Mutating a nanobody against a PIN domain-containing protein

A surface that mixes lysines and arginines with leucines, isoleucines and prolines poses two chemical problems at once. Its charges need partners or access to water, while its nonpolar groups are best covered by side chains of matching shape. The site considered here, on a PIN domain-containing protein from Acidobacteriota, was such a surface, made largely of helices with an adjoining loop. All structures and binding effects described below were predicted by computer, and none was measured in a laboratory.

Target sequence: MRTLAFWDTSALVPLCVRQGATPRAIALHKIHDAAVWWAAPVEIASALARLVRMKQLDSSDWSKARKLAKRLADSWSVIQPSNALRAKATQLVERYDLRAADSFQLAAALEWCEDAPQGRVFLTTDRKLREAALLSGFDAKPL

Starting nanobody (VHH): EVQLVESGGGLVQAGGSLRLSCVASGIDDFSFATAWYRQPPGNERDWVATIRFDIISYADSVKGRFTVSRDNAKNTLYLQMNSLEPEDTATYYCWDMVDDIWGQGTLVTVSS

Backbone model:
């Protein structure tokens, strides 16, 4: 039986590119469908392009990774932007000293769970974002 | 164009073994995300095993009895099935997740 979890973009990239987090991400993907922030496709594209620039991903694997990301996205529950979500992200930036992109991830997760995060799973490879998710009340599993 | 062809199915006695093959054409190698599924008669397709990059995962019902392996030189994915049970009777499919392509299937029948 699969349950829905919130997947920060850093947790999605290991599903498309072999990284250190890939074994854990695949194991979690077996049991958790994904709720994602609206910008996740753009953030994934940015991450893949950066890996290519850093010569950590060749053009053949880049093409495969892009296709796989698109394929995975067919099953995502996408949290849409709103003024209320943006205001929440602004507060989270200040409260937890997060980068703007990370504050949007956490704000989207809080919107997804309707501000009732207890028992709801949050997935990220970013330690600072994971700590903020834990403090917000999520079950923030490490990757 | 990517095409997947399964083979190796047949009739086998309970406790026996079979090795299924999935041969890919139209690519230089298998994608880094390929899976085996099975469809028992009159039922939905069930996940059997997945290979992603170098990582293999198995359904609980087949773990310890089935083994996935890959021969890159032959562009072939294998499913070694040991200790077969009548409940393993199904049409077995391989699936390329990257290009979303299914093979046509190979029938495995396990008699008691």
């Amino acid at each position: 039986m699969r349950t829905l979890a919130f997947w920060d973009t850093s947790a999605l990239v290991p599903l498309c590119v072999r990284q250190g987090a890939t074994p854990r991400a695949i194991a979690l993907h077996k049991i958790h469908d994904a709720a994602v922030w609206w910008a996740a496709p753009v953030e994934i594209a940015s991450a893949l392009a950066r890996l290519v620039r850093m010569k950590q991903l060749d053009s053949s694997d880049w093409s495969k990774a892009r296709k796989l990301a698109k394929r995975l996205a067919d099953s995502w529950s996408v949290i849409q932007p709103s003024n209320a979500l943006r205001a929440k992200a602004t507060q989270l930036v200040e409260r937890y000293d997060l980068r703007a992109a990370d504050s949007f991830q956490l704000a989207a997760a809080l919107e997804w769970c309707e501000d009732a995060p207890q028992g709801r799973v949050f997935l990220t490879t970013d330690r600072k974002l994971r700590e903020a998710a834990l403090l917000s009340g999520f079950d923030a599993k490490p990757l | 164009e990517v095409q997947l062809v399964e083979s190796g199915g047949g009739l086998v006695q309970a406790g026996g073994s079979l090795r299924l093959s999935c041969v890919a054409s139209g690519i230089d190698d298998f994608s880094f995300a390929t899976a085996w599924y099975r469809q028992p008669p009159g039922n939905e397709r069930d996940w059997v095993a997945t290979i992603r990059f170098d990582i293999i995962s198995y359904a609980d019902s087949v773990k310890g009895r089935f083994t996935v392996s890959r021969d890159n030189a032959k562009n072939t994915l294998y499913l070694q099935m040991n200790s077969l049970e009548p409940e393993d009777t199904a049409t077995y499919y391989c699936w390329d997740m990257v290009d979303d392509i299914w093979g046509q299937g190979t029938l495995v029948t396990v008699s008691s």

Residues are numbered sequentially along each chain, without an antibody numbering scheme. Mutated residues always belong to the binder, and the residues they touch belong to the target. Each candidate was made from the best design so far and compared with it.

The first candidate changed Ser57 to Asp in CDR2, where the serine only grazed the target's Ile26. Predicted binding was stronger. The aspartate lay against the target's Lys30 and formed a salt bridge, so pairing that positive charge was the likely benefit. The mutation was kept.

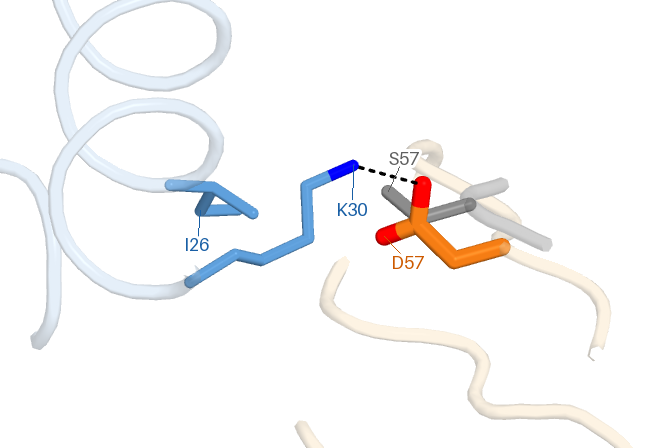
Ser57 to Asp near the target's Ile26 and Lys30, with the old side chain gray, the new one orange and target residues blue. Throughout, dashed lines are the polar contacts of just the one model drawn; the text follows the consensus of the predictions, so the two can differ.

Two CDR2 mutations came together next, Asp54 to Lys and Ile55 to Val. The aspartate had formed a salt bridge with the target's Arg18, and the isoleucine had rested on Pro23 and Ile26. The pair was computed to be highly unfavorable, and no reliable binding arrangement emerged. A lysine facing an arginine could cause repulsion, but its effect could not be separated from the valine's.

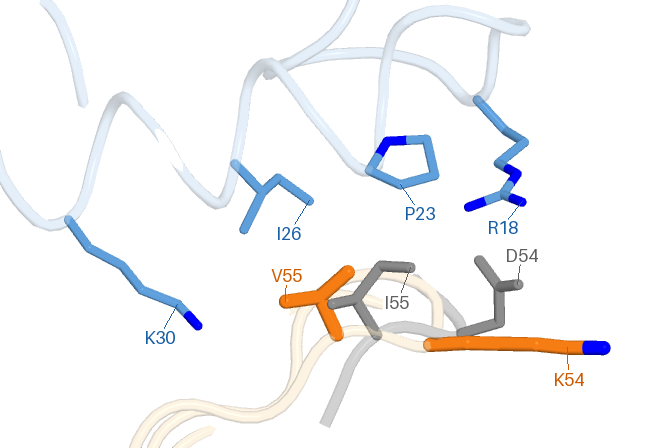
Asp54 to Lys and Ile55 to Val, with the target's Arg18, Pro23, Ile26 and Lys30.

In CDR1, Phe30 to Tyr altered a residue with a backbone hydrogen bond to the target's Lys64. This candidate was inferior by the score. The tyrosine hardly reached Lys64, and the binder's Asp29 lost its salt bridge to that lysine, suggesting that the loop sat less well.

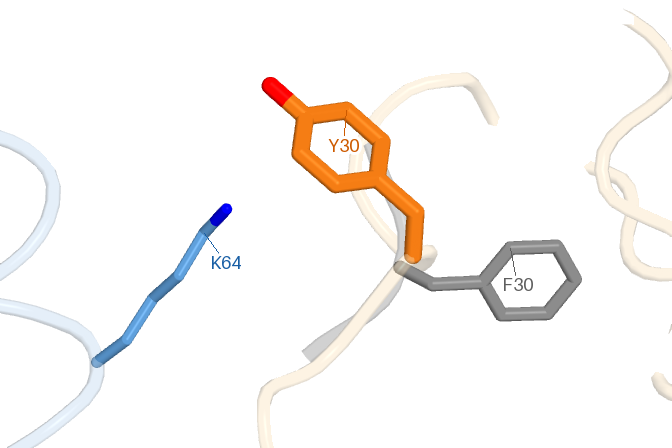
Phe30 to Tyr beside the target's Lys64.

Ile55 to Leu moved a branch in the side chain that touched the target's Pro23 and Ile26. The change was predicted to destabilize the complex. Leucine kept Pro23 but exchanged Ile26 for Thr22, so its shape may have suited this helix less well.

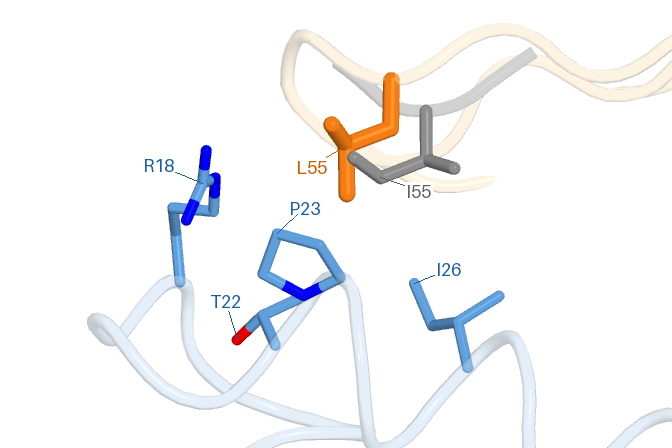
Ile55 to Leu among the target's Thr22, Pro23 and Ile26.

Arg52 of CDR2 lay against the target's Ile26 and hydrogen-bonded to His29. With Arg52 to Trp, predicted binding became stronger. The tryptophan covered Leu15, Ile26, His29 and Leu72 and made a hydrogen bond to the Leu15 backbone. A broad ring with a hydrogen-bond donor probably suited this largely nonpolar patch better than a positive charge did. The candidate became the best design so far.

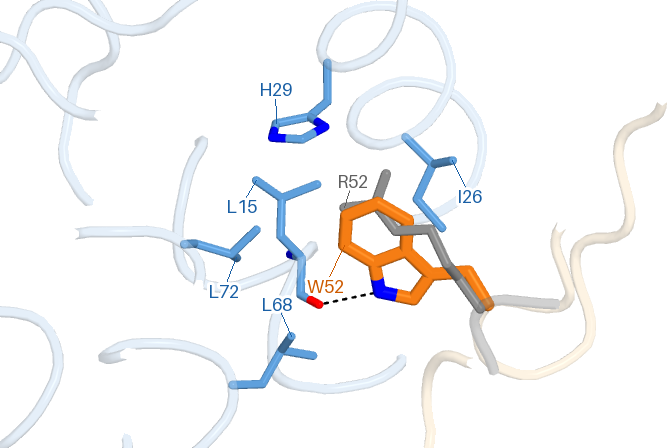
Arg52 to Trp amid the target's Leu15, Ile26, His29 and Leu72.

Phe32 to Tyr added a hydroxyl to a CDR1 ring that touched the target's Asp61, Lys64, Ala65 and Leu68. Predicted binding was essentially unchanged, and phenylalanine stayed. The tyrosine hydrogen-bonded to Asp61, but an exposed bond like this may only replace one with water.

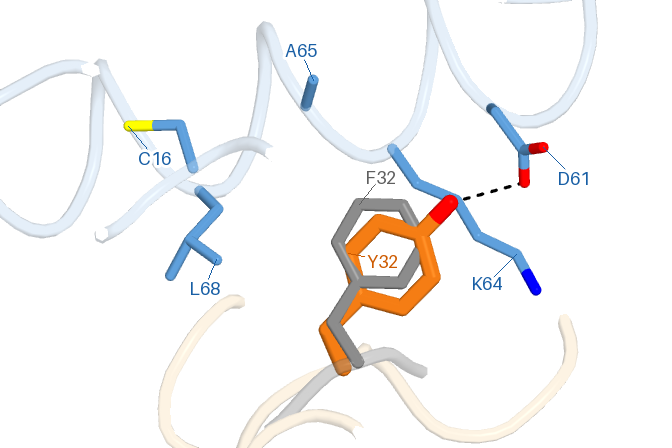
Phe32 to Tyr near the target's Asp61, Lys64, Ala65 and Leu68.

Another candidate combined Ile55 to Leu with Asp99 to Asn in CDR3. The isoleucine had contacted the target's Pro23 and Ile26, and the aspartate had paired with Lys67. The result was about level by the score, and neither mutation was kept. Leucine again touched Thr22 and Pro23, while asparagine held Lys67 through a hydrogen bond. Leucine's earlier penalty did not show, but with Trp52 and Asn99 both now present, the cause was unclear.

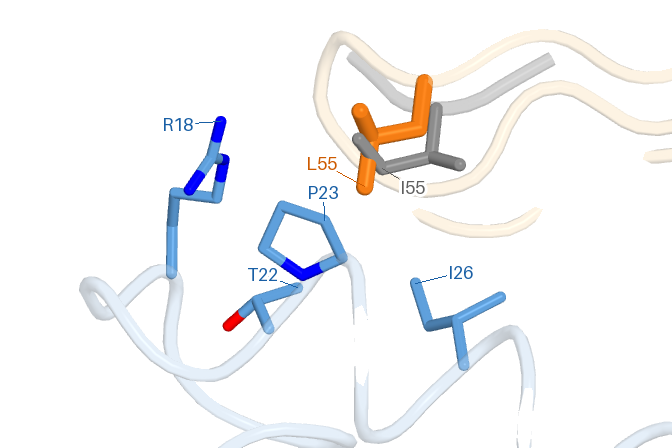
Ile55 to Leu, one of the paired mutations, with the target's Thr22, Pro23 and Ile26.

Phe53 to Met replaced a CDR2 ring that lay across the target's Leu15, Cys16, Val17, Arg18 and Thr22. Predicted binding was much weaker. Methionine reached the same residues except Thr22, yet a flexible chain presumably filled the space less well than a flat, rigid ring.

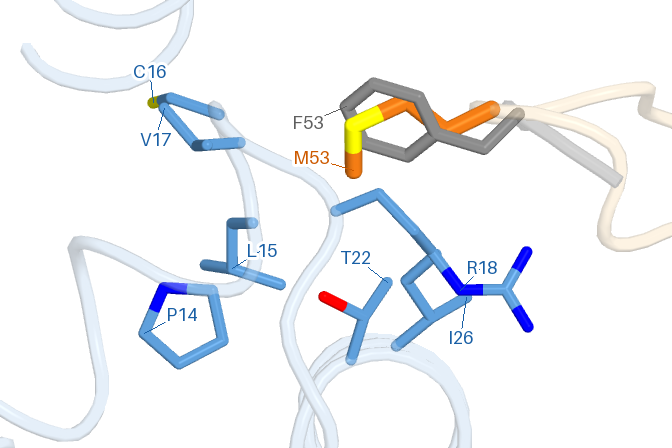
Phe53 to Met against the target's Leu15, Cys16, Val17, Arg18 and Thr22.

Phe32 to Gln put a polar chain in place of the ring touching the target's Asp61, Lys64, Ala65 and Leu68. The change was computed to be roughly neutral and was not adopted. Glutamine retained only Lys64, which suggested that the ring's other contacts were worth little.

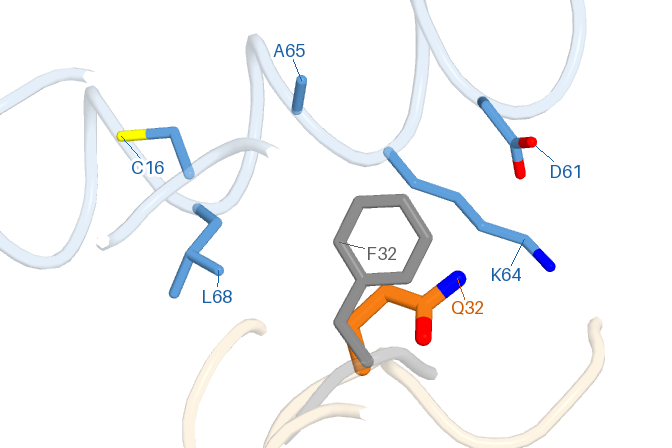
Phe32 to Gln with the target's Asp61, Lys64, Ala65 and Leu68.

Phe30 to Glu was then paired with Phe53 to Tyr. By now Phe30 only brushed the target's Lys64, whereas Phe53 covered Leu15 through Arg18 and Thr22. This candidate was far inferior by the score. It could not be placed on the target with confidence, so no contacts were available to show which mutation was responsible.

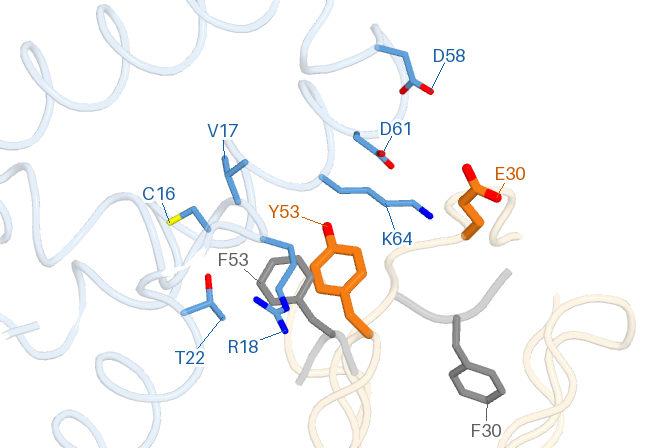
Phe30 to Glu and Phe53 to Tyr, laid onto the earlier design's pose, with target residues including Cys16, Arg18, Thr22 and Lys64.

Asp100 in CDR3 lay against the target's Arg71 and formed a salt bridge with it. Asp100 to Ser left predicted binding about the same and was set aside. The serine found no steady partner, and the nanobody shifted, bringing its Phe53 onto the target's Leu68 and its Ile55 onto Arg18 and Thr22. These gains may have offset the lost contacts.

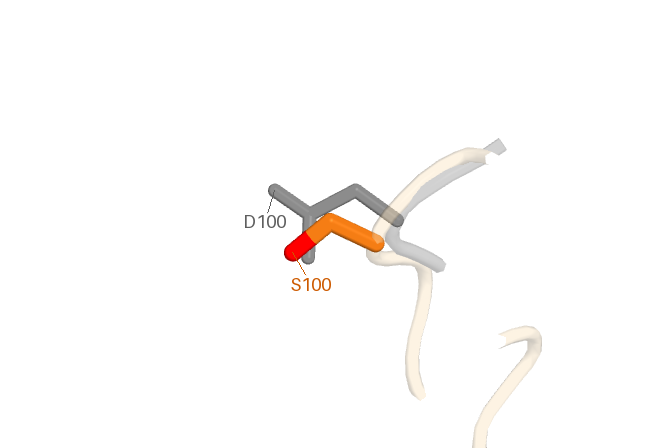
Asp100 to Ser, with the old binder laid onto the new pose and no target residue close enough to be drawn.

Phe53 to Tyr was also tried alone, on the ring covering the target's Leu15 through Arg18 and Thr22. It was predicted to destabilize the complex severely. Tyrosine gained a hydrogen bond to the Cys16 backbone but no longer rested on Leu15, Cys16 or Thr22. Accommodating the hydroxyl probably displaced the ring, and this mutation could have been enough to account for its earlier pairing's result.

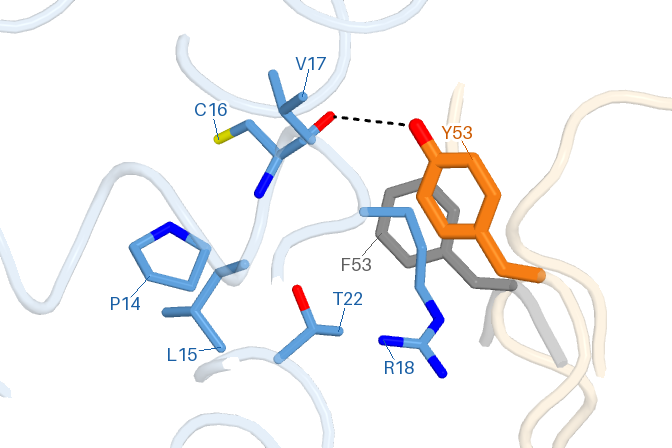
Phe53 to Tyr beside the target's Leu15, Cys16, Val17, Arg18 and Thr22.

Phe32 to Val shrank the side chain facing the target's Asp61, Lys64, Ala65 and Leu68. The score hardly moved, and the best design so far stood. Valine only skimmed Lys64 and Leu68, further evidence that little depended on this position.

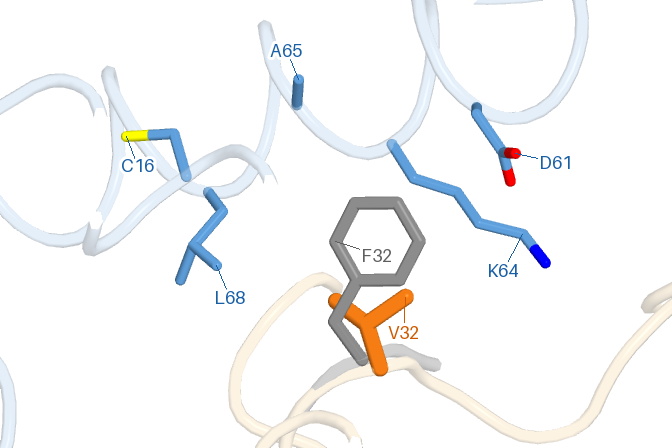
Phe32 to Val facing the target's Asp61, Lys64, Ala65 and Leu68.

Asp54 to Asn removed the charge from the partner of the target's Arg18 while keeping a similar shape. Predicted binding was weaker. Asparagine made no lasting contact, which pointed to the charge as the useful feature.

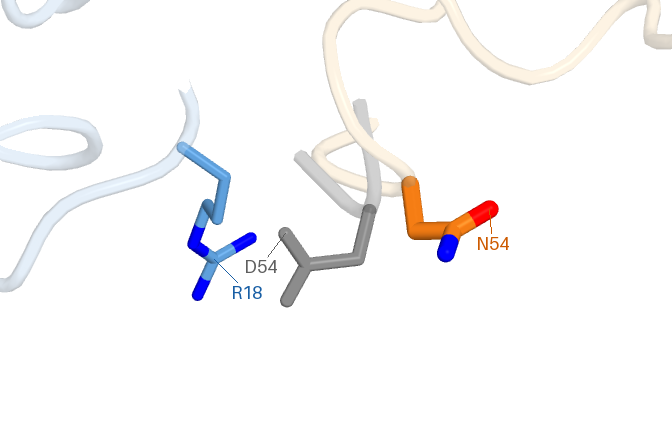
Asp54 to Asn near the target's Arg18.

Trp52 to Ile exchanged the ring that bonded to the target's Leu15 backbone and covered Leu15, Ile26, His29 and Leu72. This was computed to be unfavorable. Isoleucine reached only Ile26 and made no hydrogen bond, so nonpolar character alone seemed insufficient.

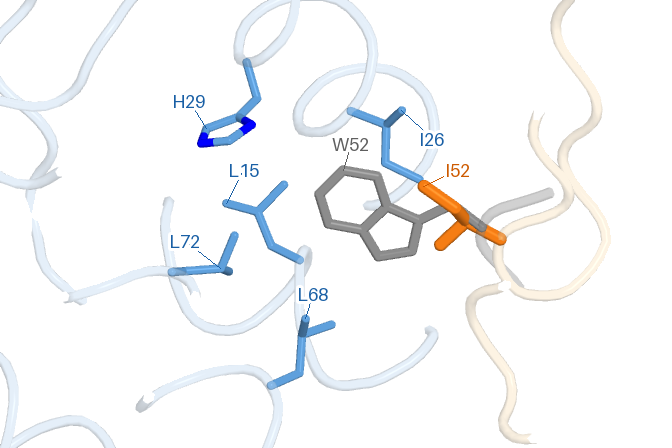
Trp52 to Ile among the target's Leu15, Ile26, His29 and Leu72.

Asp54 to Trp placed a large ring where the salt bridge to the target's Arg18 had been. The candidate proved inferior by the score. Tryptophan lay on Arg18, Thr22 and Pro23, but the broader contact apparently could not make up for the charge pair.

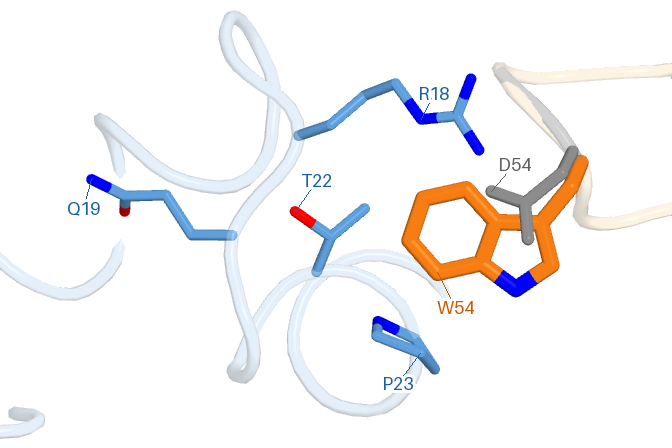
Asp54 to Trp with the target's Arg18, Thr22 and Pro23.

Phe30 to Leu came together with Asp100 to Asn. The phenylalanine had scarcely touched the target's Lys64, and the aspartate had paired with Arg71. Together they were predicted to stabilize the complex, and both were carried forward. Leucine had no steady contact, and asparagine only grazed Arg2, Asp33 and Ser75. The nanobody shifted, with its Phe53 gaining the target's Leu68 and its Ile55 gaining Arg18 and Thr22. Ser100 had brought the same gains without benefit, so the contacts did not explain the improvement, and neither mutation could be credited alone.

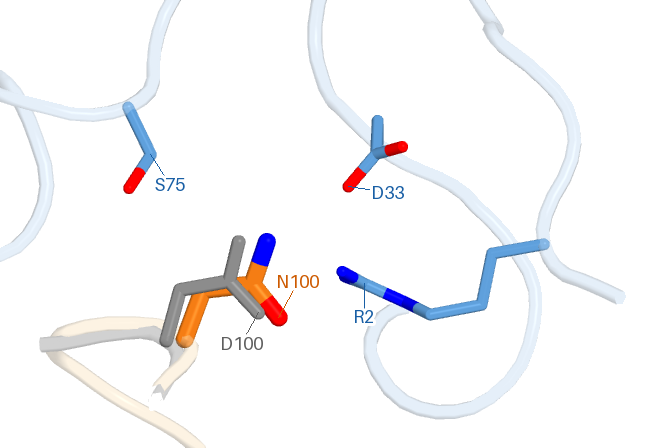
Asp100 to Asn, with the old binder laid onto the new pose, near the target's Arg2, Asp33 and Ser75.

Val98 to Met lengthened a CDR3 side chain that sat on the target's Leu68, Arg71 and Leu72. Predicted binding was weaker, and valine was retained. Methionine lay on Lys64 and Lys67 instead, and the nanobody shifted again, undoing the recent gains of its Phe53 and Ile55. The compact valine probably fitted the leucine patch better.

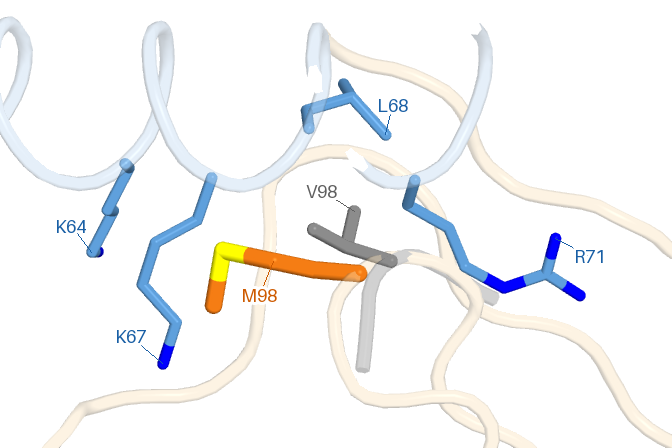
Val98 to Met, with the old binder laid onto the new pose, beside the target's Lys64, Lys67, Leu68 and Arg71.

The best design overall carried Phe30 to Leu, Arg52 to Trp, Ser57 to Asp and Asp100 to Asn. It was far superior to the start by the score, and its interface was modelled with confidence.

Final sequence: EVQLVESGGGLVQAGGSLRLSCVASGIDDLSFATAWYRQPPGNERDWVATIWFDIIDYADSVKGRFTVSRDNAKNTLYLQMNSLEPEDTATYYCWDMVDNIWGQGTLVTVSS

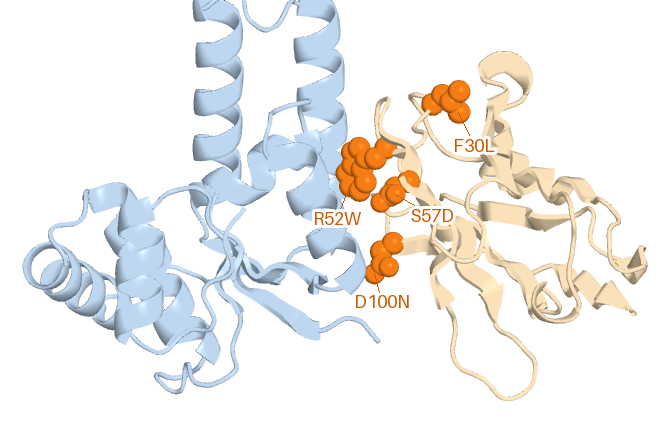
The final complex, with the target pale blue, the binder pale orange and the side chains that differ from the start as orange spheres.

Against this target, the predictions favored a nonpolar core flanked by acidic residues, with CDR2 carrying much of the interface. Binder position 52 did best with tryptophan, covering the target's Leu15, Ile26 and His29 and bonding to the backbone. Position 53 needed phenylalanine against the Leu15 to Arg18 stretch, and position 54 a negative charge for Arg18. Isoleucine at 55 and valine at 98 were the preferred compact nonpolar residues. Aspartate at 57 helped when introduced, although its salt bridge was not among the final contacts. In the final model, the binder's Asp96 and Asp99 paired with the target's Arg71, and its Asp29 with Lys67. Binder position 32 tolerated varied side chains, and position 100 did not need its charge. The predictions argued against a hydroxyl or flexible chain at 53, loss of the acid at 54, a small side chain at 52 and a longer one at 98.